# Designing a nanobody against ribosomal protein L11 methyltransferase

The most distinctive residue of this site is a loop tryptophan, a broad aromatic surface among charged side chains. It belongs to ribosomal protein L11 methyltransferase from Desulfovibrionaceae, and the binder facing it is a 120-residue nanobody (VHH). None of these binders has been made or assayed, so every structure and binding effect here is a computed prediction.

Target sequence: MSDSLCTPLSPEETSPSLSQAHAAELETLLERIRTDFDVEFEPLHVDENPLEVLSIQNMSAHLDKLLQRKAIHDPLKDLPLWAKLWPGSFVLGRLLRKYEPQGKSLLELGAGCGALSLVAARYGFARVVLSDVMEQALRFARANVLRNGLGDQIEVTHVDVTAPGRDPRFASGFDIIAASEILYLDDLHRPLVKFVDRHLAPGGKAFFCTDVARAKPHFGKIAAKTFKITEGRIGVKSHDENGEEQRRLYSILILERP

Starting nanobody: QVQLQESGGGLVQPGGSLRLSCAASGSIGDIYLMGWYRQTPGNQRELVATISSSGVTAYADSLKGRFTISRENAENTVYLQMNSLKPEDTAIYYCKYYVWTSGGYLEAYWGQGTQVTVSS

Backbone model:
């Protein structure tokens, strides 16, 4: 059953899990990140094993710097929200376990810090591609991937869903395309449908997870012109700082070819 | 449900002053940014001023020096002191709050607007 009782972790298991090349890359990434952000890795418990995720330490101070530089036009777009851990990422990541990941390819869109891909990487996907358009988000995501020893399992790359045409990097398409908390950007709705249409493998499914409080029913109408839509809801309970129960409801839209 | 209500608008002579205030009703989360915007007919709302929870301000360049934004954290209230008013300042003025919800996402709330009219 468990070697953990009889076997202290070997030197390889107790030493850094990173290759020398990955450790050097991580150090370089952190140096670049720290020129703009005050960050530390914080533990995040998912299943039995903890993950570590890079966290911005004082978001209010960061906002003040942006205001002093007149860099804020729309806080929903200008703040580094992509660095935040969104509960929808864990909801969707765990859900994907039920869709037979073994041997399949996964593309995450609008990944931010990459929490969904970090969770999903453990389910036996043959290929995991974590993508975003924001260079700063990709640096955070790559740092998270490397820190957790997933550098050979998760490809972190730039994808602009508004770019025309089929991306030659993705010619064979993906069995699963997933995005959590991306629909708040209304201008991406039509591009997202077109992108999925161009890159979904035969028999593939695309998953969109959104907190119901930010529901965007128009997206479903746009997507239904091209795809068969299945909608579900998942409830999650949490507790606030006073110990009071908070419930969140997530909308899951599943797109597949008719 | 959070509702924002502006007050303090009205008719004023050129060169006059008004003080706008905006208050929230209901339980409001952790306020990240408060601001004032204005809108004339047929145009988009334009930024007037913003203030962060720590008191850092930003102003539209054309308004700096005549308008002052301030806040009172205990009552979640934001103010706009408008001095040396000109006819081109005539607009509907809206407050806007950006709030972190308990679920960790950012939401924006608009007030209903208050009319400011500057005419001789």
């Amino acid at each position: 059953m468990s070697d953990s009782l009889c076997t202290p972790l070997s030197p390889e298991e107790t030493s850094p899990s990173l290759s020398q090349a990955h450790a050097a890359e991580l150090e370089t990434l952190l140096e670049r990140i720290r020129t703009d952000f005050d960050v530390e890795f914080e533990p995040l418990h998912v299943d039995e094993n903890p993950l570590e995720v890079l966290s911005i330490q004082n978001m209010s101070a960061h906002l003040d710097k942006l205001l002093q530089r007149k860099a804020i036009h729309d806080p929903l777009k200008d703040l580094p929200l992509w660095a935040k851990l969104w509960p929808g990422s864990f909801v969707l990541g765990r859900l994907l376990r039920k869709y037979e990941p073994q041997g399949k390819s996964l593309l995450e869109l609008g990944a931010g810090c990459g929490a969904l891909s970090l969770v999903a990487a453990r389910y036996g996907f043959a290929r995991v591609v974590l993508s975003d358009v924001m260079e700063q988000a990709l640096r955070f995501a790559r740092a998270n991937v490397l820190r957790n020893g997933l550098g050979d399992q998760i490809e972190v790359t730039h994808v602009d869903v508004t770019a025309p045409g089929r991306d030659p990097r993705f010619a064979s398409g993906f069995d699963i395309i997933a995005a959590s908390e991306i629909l708040y950007l209304d201008d991406l709705h039509r591009p997202l449908v077109k992108f999925v249409d161009r890159h979904l493998a035969p028999g593939g499914k695309a998953f969109f997870c959104t907190d119901v409080a930010r529901a965007k029913p128009h997206f479903g109408k746009i997507a239904a012109k091209t795809f068969k839509i299945t909608e579900g809801r998942i409830g999650v309970k949490s507790h606030d700082e006073n110990g009071e129960e908070q419930r969140r409801l997530y909308s899951i839209l599943i797109l597949e070819r008719p | 449900q959070v509702q924002l209500q502006e007050s303090g608008g009205g008719l004023v002579q050129p060169g006059g002053s008004l003080r706008l205030s905006c208050a929230a009703s209901g339980s409001i989360g952790d306020i990240y940014l408060m601001g004032w915007y204005r809108q004339t007919p047929g145009n988009q709302r334009e930024l007037v001023a913003t203030i962060s929870s720590s008191g850092v301000t930003a102003y539209a360049d054309s308004l700096k020096g005549r308008f002052t934004i301030s806040r009172e954290n205990a009552e979640n209230t934001v103010y706009l002191q408008m001095n040396s008013l000109k006819p081109e300042d005539t607009a509907i003025y809206y407050c806007k709050y950006y709030v972190w919800t308990s679920g960790g996402y950012l939401e924006a709330y608009w007030g209903q607007g208050t009319q400011v009219t500057v005419s001789s």

Numbering runs sequentially along each chain, without an antibody numbering scheme. Each candidate carries a new mutation and is compared with the template, meaning the best design so far.

## The Trp86 patch, Asp64 and Pro75

In the starting nanobody, Tyr105 of CDR3 rests against the target's Trp86, Asp211, Arg214 and Arg248. Consider Y105K, which is predicted to worsen binding. The lysine candidate has no reliable pose, so its contacts are unknown. Plausibly, a flexible cation replaces a flat ring poorly, especially beside arginines.

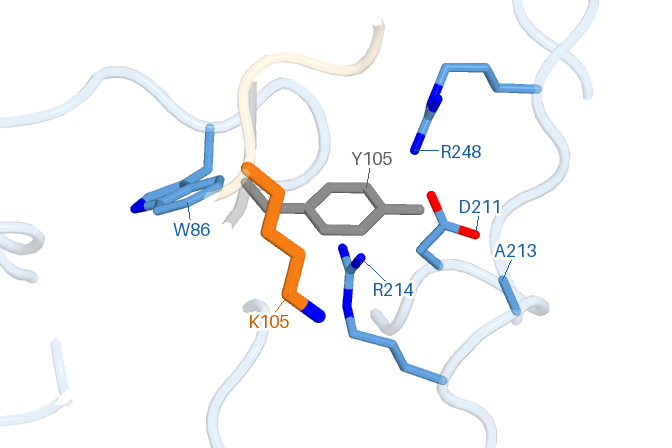
Y105K beside the target's Trp86, Asp211, Arg214 and Arg248, with the old side chain gray, the new one orange and target residues blue. Here and below, any dashes link polar atoms that lie close in one sampled model; some don't hold up in repeat predictions, and the text doesn't count them.

Y105W puts a larger ring against those same target residues. The binder bearing it is predicted to perform like the template, which stays unchanged. The indole keeps Trp86 and Arg214 and reaches the target's Tyr184, but gives up Asp211 and Arg248. The patch seems to accept either aromatic side chain, with no net reward for extra size.

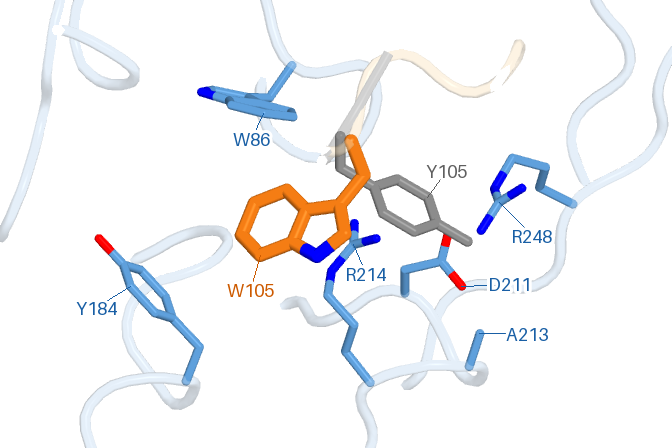
Y105W with the target's Trp86, Tyr184, Asp211, Arg214 and Arg248.

Over in CDR2, Ser52 hydrogen-bonds to Asp64 on a target helix. The S52Y variant is expected to lose a great deal of affinity. No dependable pose emerges. Tyrosine also has a hydroxyl, but carries it much farther from the backbone, so the ring probably crowds the helix where serine fits neatly.

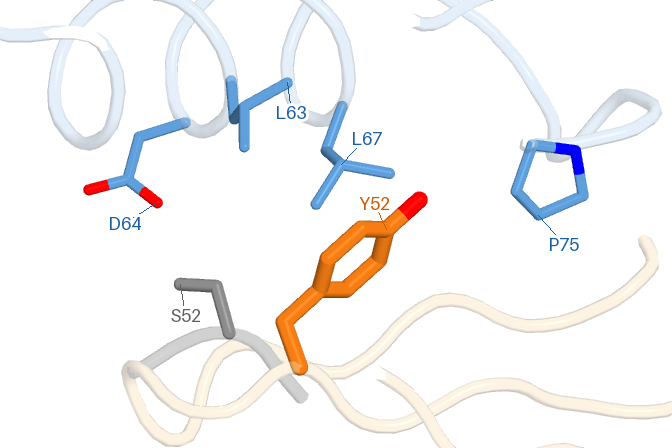
S52Y near the target's Leu63, Asp64, Leu67 and Pro75.

Leu106 in CDR3 lies against the target's Pro75 and Leu76. For the L106I variant, predicted affinity falls relative to the template. Its placement is too uncertain to read contacts from. Isoleucine is just as large and hydrophobic but branches closer to the backbone, which suggests that shape matters here.

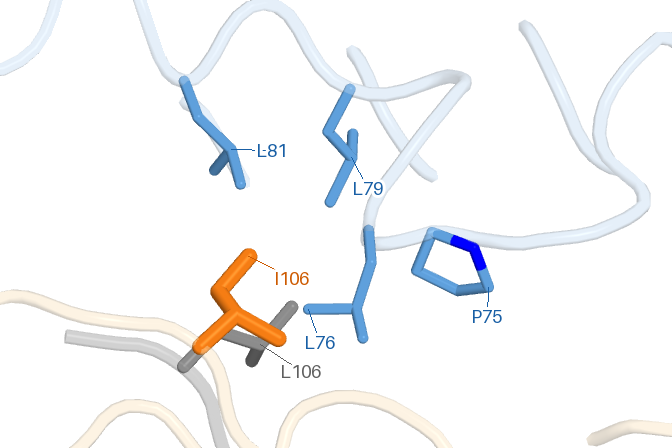
L106I among the target's Pro75, Leu76, Leu79 and Leu81.

## CDR2 around Lys70

The nanobody's Tyr59, in CDR2, makes no consistent contact with the target. Within the binder, the Y59D change leaves computed affinity about the same and is not carried forward. The aspartate forms a salt bridge and a backbone hydrogen bond with the target's Lys70, while the binder's Tyr32 loses contact with the target's Ser60. Lys70 already pairs with the nanobody's framework Asp61, so another acid may add little, particularly given the cost of shedding water.

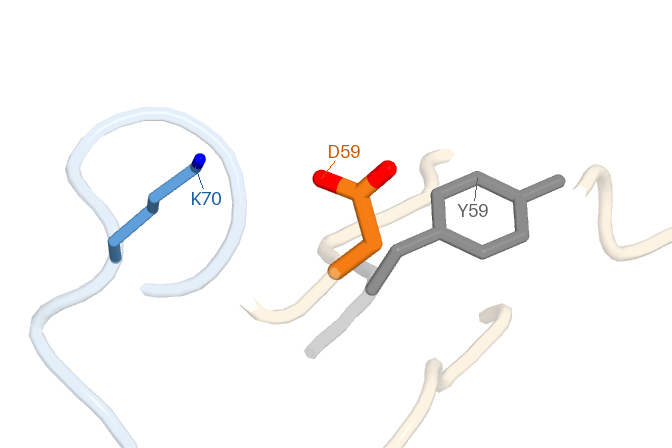
Y59D and the target's Lys70.

Next door, the binder's Ala58 only grazes the target's Leu67. Consider A58L, which is predicted to improve binding and becomes the new template. Leucine reaches far enough to settle against both Leu67 and Lys70. The likely benefit is buried nonpolar surface, since a lysine's hydrocarbon stem is a useful packing partner too.

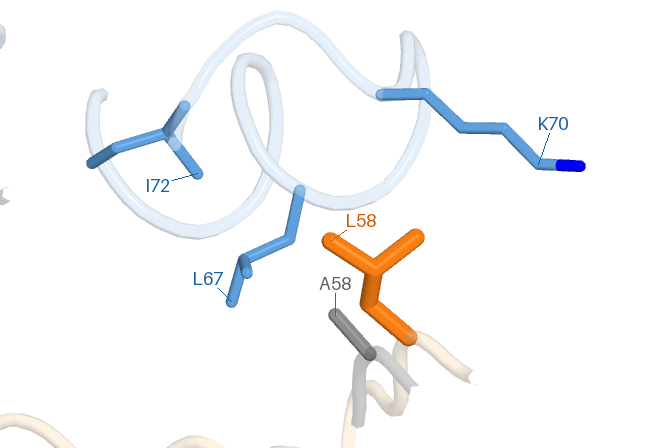
A58L with the target's Leu67, Lys70 and Ile72.

## The CDR1 edge and the Asp64 contact

Asp30 in CDR1 has no lasting partner on the target. The binder bearing D30S is predicted to perform much like the template, so the aspartate stays. Serine does pick up a hydrogen bond to the target's Glu241. At the edge of an interface, such a bond may simply replace one with water.

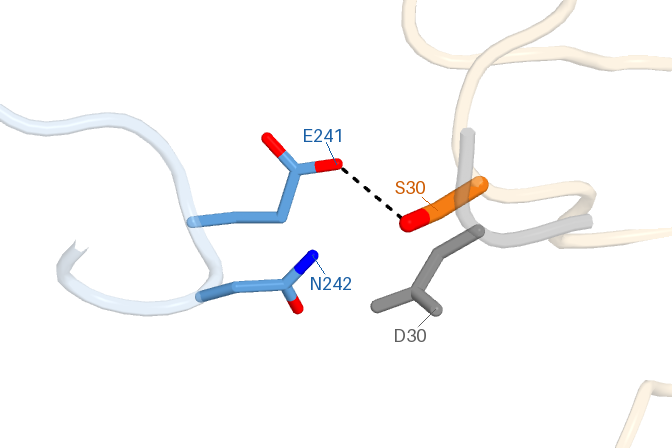
D30S near the target's Glu241 and Asn242.

S52D returns to the CDR2 serine that hydrogen-bonds to the target's Asp64. This variant is expected to lose affinity by a wide margin, and it cannot be placed on the target with confidence. Aspartate would swap a hydrogen-bond donor for a negative charge facing another carboxylate, so repulsion is a reasonable explanation.

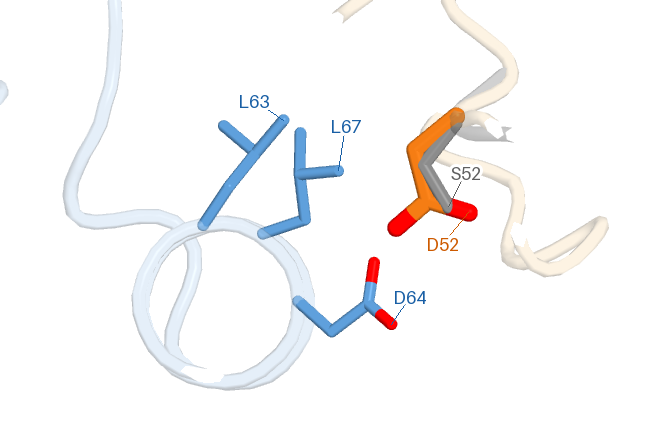
S52D laid onto the earlier design's pose, with the target's Leu63, Asp64 and Leu67.

S52Y comes up again, replacing the same partner of Asp64, now on the template containing A58L. Predicted affinity falls steeply, and once more there is no trustworthy pose. Extra packing from the nearby Leu58 does not appear to compensate. Together, the mutations at position 52 suggest a need for a small, neutral donor.

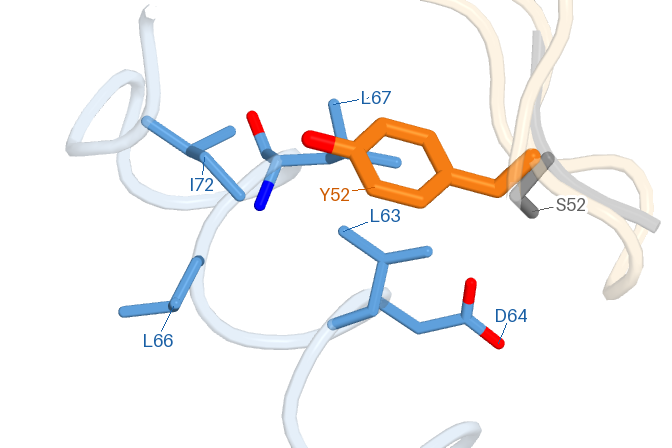
S52Y laid onto the earlier design's pose, with the target's Leu63, Asp64, Leu66, Leu67 and Ile72.

## Glu181 and the Leu63 helix

In the current template, the binder's Tyr105 contacts the target's Trp86, Asp211 and Arg214, and hydrogen-bonds to Glu181 and Asp211. The Y105R change decreases predicted affinity. Arginine keeps Trp86 and Arg214 and gains a salt bridge to Glu181, but it loses Asp211 and brings its positive charge close to Arg214. Elsewhere, the binder's Tyr98 loses a hydrogen bond to the target's Asp74. In a patch of mixed charge, a new ion pair apparently cannot cover the repulsion and the missing ring.

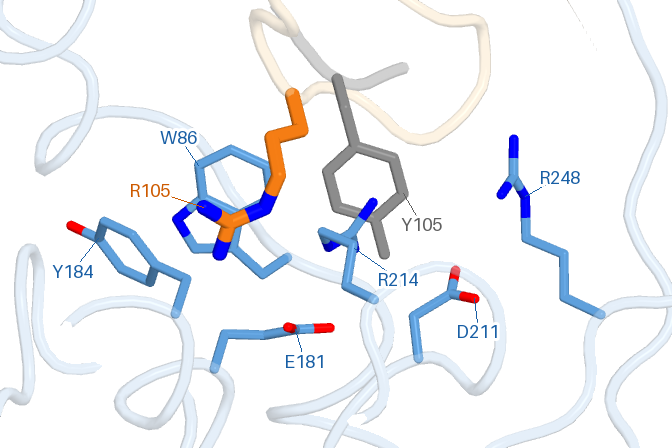
Y105R with the target's Trp86, Glu181, Asp211, Arg214 and Arg248.

Tyr32 in CDR1 spreads across the target's Met59, Ser60, Leu63 and Leu79. Consider Y32L, which is predicted to improve binding greatly and joins A58L in the template. Of those partners, leucine retains only Leu63, so the contacts do not explain the gain. Perhaps a smaller, nonpolar side chain lets the rest of the nanobody seat more comfortably.

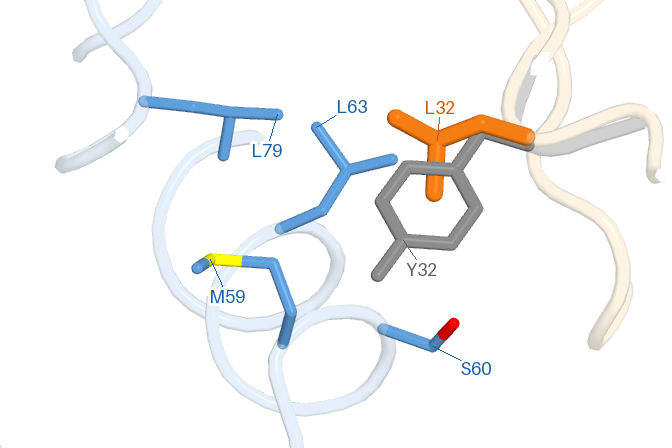
Y32L with the target's Met59, Ser60, Leu63 and Leu79.

## CDR3 around Pro75 and Leu76

The binder's Tyr98 hydrogen-bonds to the target's Asp74 and leans on Pro75 and Leu76. The candidate bearing Y98V is predicted to underperform the template badly. Valine holds on to Pro75 alone. The binder's Leu32 also loses the target's Leu63, and Tyr105 loses its bond to Glu181 while gaining contact with Arg248. The long aromatic side chain may therefore help position the wider interface.

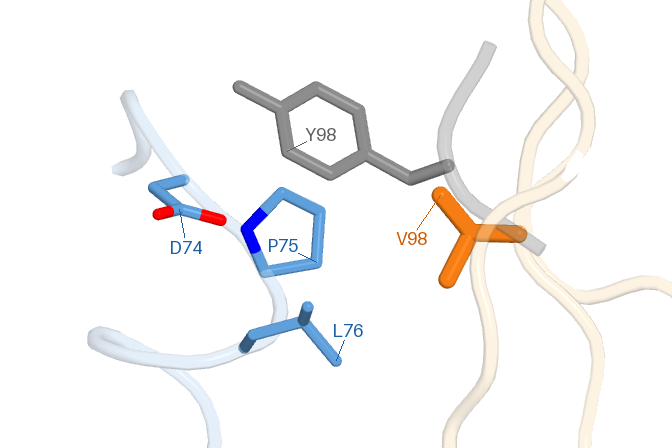
Y98V with the target's Asp74, Pro75 and Leu76.

Y98T replaces the same tyrosine, the partner of Asp74, Pro75 and Leu76, with a short side chain that has its own hydroxyl. This variant is expected to lose affinity, though less severely than the valine one. Threonine likewise touches only Pro75, with no bond to Asp74. Both replacements seem to lack the reach this position needs.

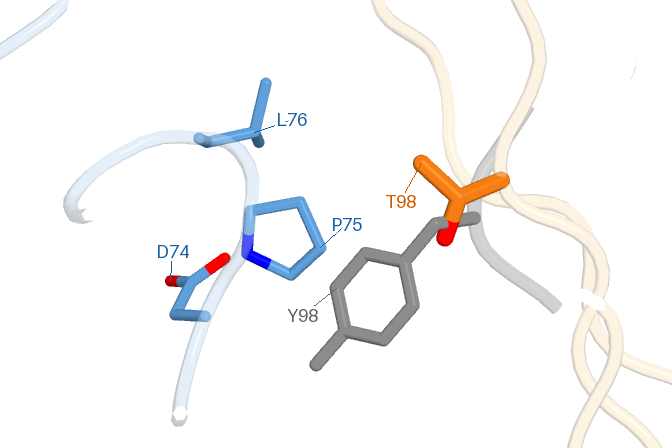
Y98T with the target's Asp74, Pro75 and Leu76.

The binder's Leu106 now nestles among the target's Pro75, Leu76 and Leu81. For the L106W variant, computed affinity falls sharply. The pose shifts, and the tryptophan meets Met59, Leu79, Leu81 and Lys84 instead. The binder's Tyr105 gains contact with Pro87 and its Glu107 forms a salt bridge to Arg248, but Tyr105 loses its hydrogen bonds to Glu181 and Asp211, and Trp100 comes off Leu81. The indole probably cannot fit the leucine's niche. As with isoleucine, hydrophobicity alone seems insufficient.

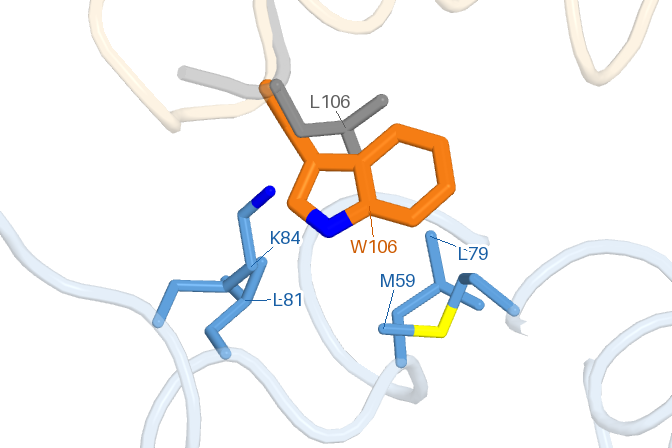
L106W, with the old binder laid onto the new pose, beside the target's Met59, Leu79, Leu81 and Lys84.

## The Trp86 patch and the Leu67 helix

Y105Q puts a neutral amide in place of the tyrosine that contacts the target's Trp86, Asp211 and Arg214 and bonds to Glu181 and Asp211. Within the binder, this change lowers predicted affinity. Glutamine keeps Trp86 and hydrogen-bonds to Arg248, but drops the other partners. The binder's Leu33 and Leu106 also lose the target's Leu67 and Leu81, respectively. Because an uncharged replacement suffers too, the missing aromatic ring best accounts for the results at position 105.

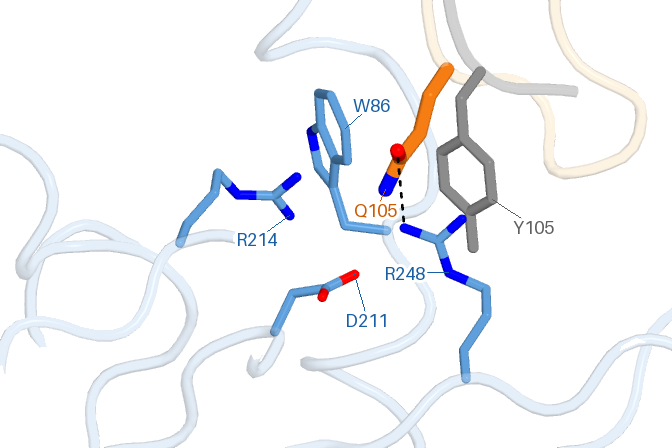
Y105Q with the target's Trp86, Asp211, Arg214 and Arg248.

Val56 in CDR2 sits against the target's Asp64, Leu67 and Gln68. Consider V56G, which is predicted to worsen binding. Glycine merely brushes Asp64 and Leu67, and a new backbone hydrogen bond from the binder's Ser102 to the target's Arg248 does not make up the difference. Removing the side chain likely leaves a gap against the helix and may loosen the loop.

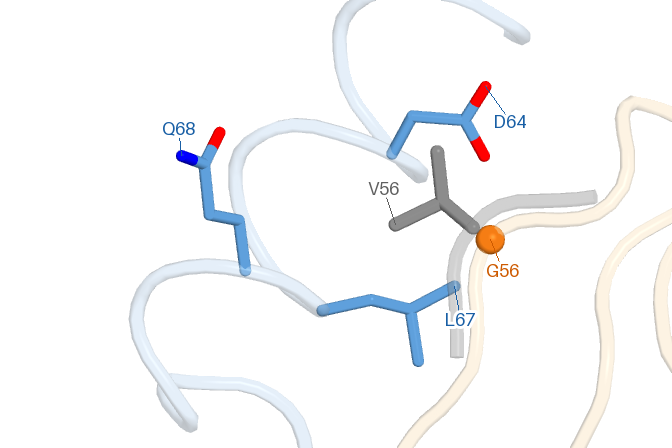
V56G with the target's Asp64, Leu67 and Gln68.

## The assembled interface

The best design overall is Y32L+A58L. It is predicted to bind far better than the starting nanobody, although its modelled interface is only moderately confident.

Final nanobody: QVQLQESGGGLVQPGGSLRLSCAASGSIGDILLMGWYRQTPGNQRELVATISSSGVTLYADSLKGRFTISRENAENTVYLQMNSLKPEDTAIYYCKYYVWTSGGYLEAYWGQGTQVTVSS

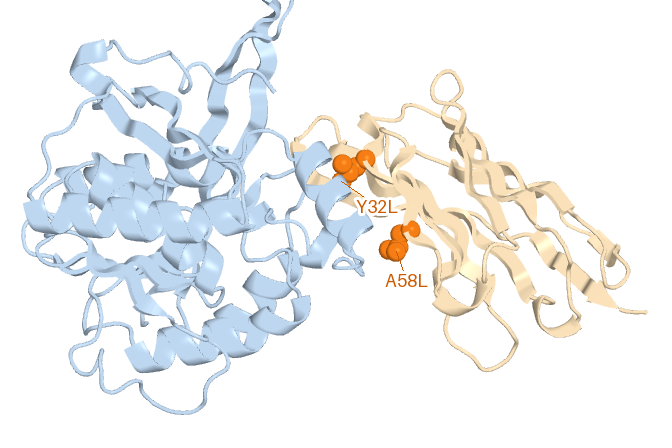
The whole final complex, with the target pale blue, the binder pale orange and the side chains that differ from the start as orange spheres.

## What this target wants

Along the target's Leu63 and Leu67, the predictions favor medium-sized aliphatic side chains: leucine at binder positions 32 and 58, and valine over glycine at 56. The target's Asp64 favors a small, neutral donor, Ser52. The binder's Leu33, Ser54, Asp61 and Trp100 also contribute modelled contacts, but no candidate varies them.

In CDR3, the predictions favor Tyr98 for its reach to the target's Asp74 and Leu76, Leu106 for its fit among Pro75, Leu76 and Leu81, and an aromatic ring at 105 against Trp86, either tyrosine or tryptophan.

They argue against bulk or negative charge at 52, short side chains at 98, flexible polar or cationic ones at 105, and isoleucine or tryptophan at 106. New polar contacts from positions 30 and 59 bring no clear predicted gain, so side-chain fit looks like a better guide on this surface than the number of contacts.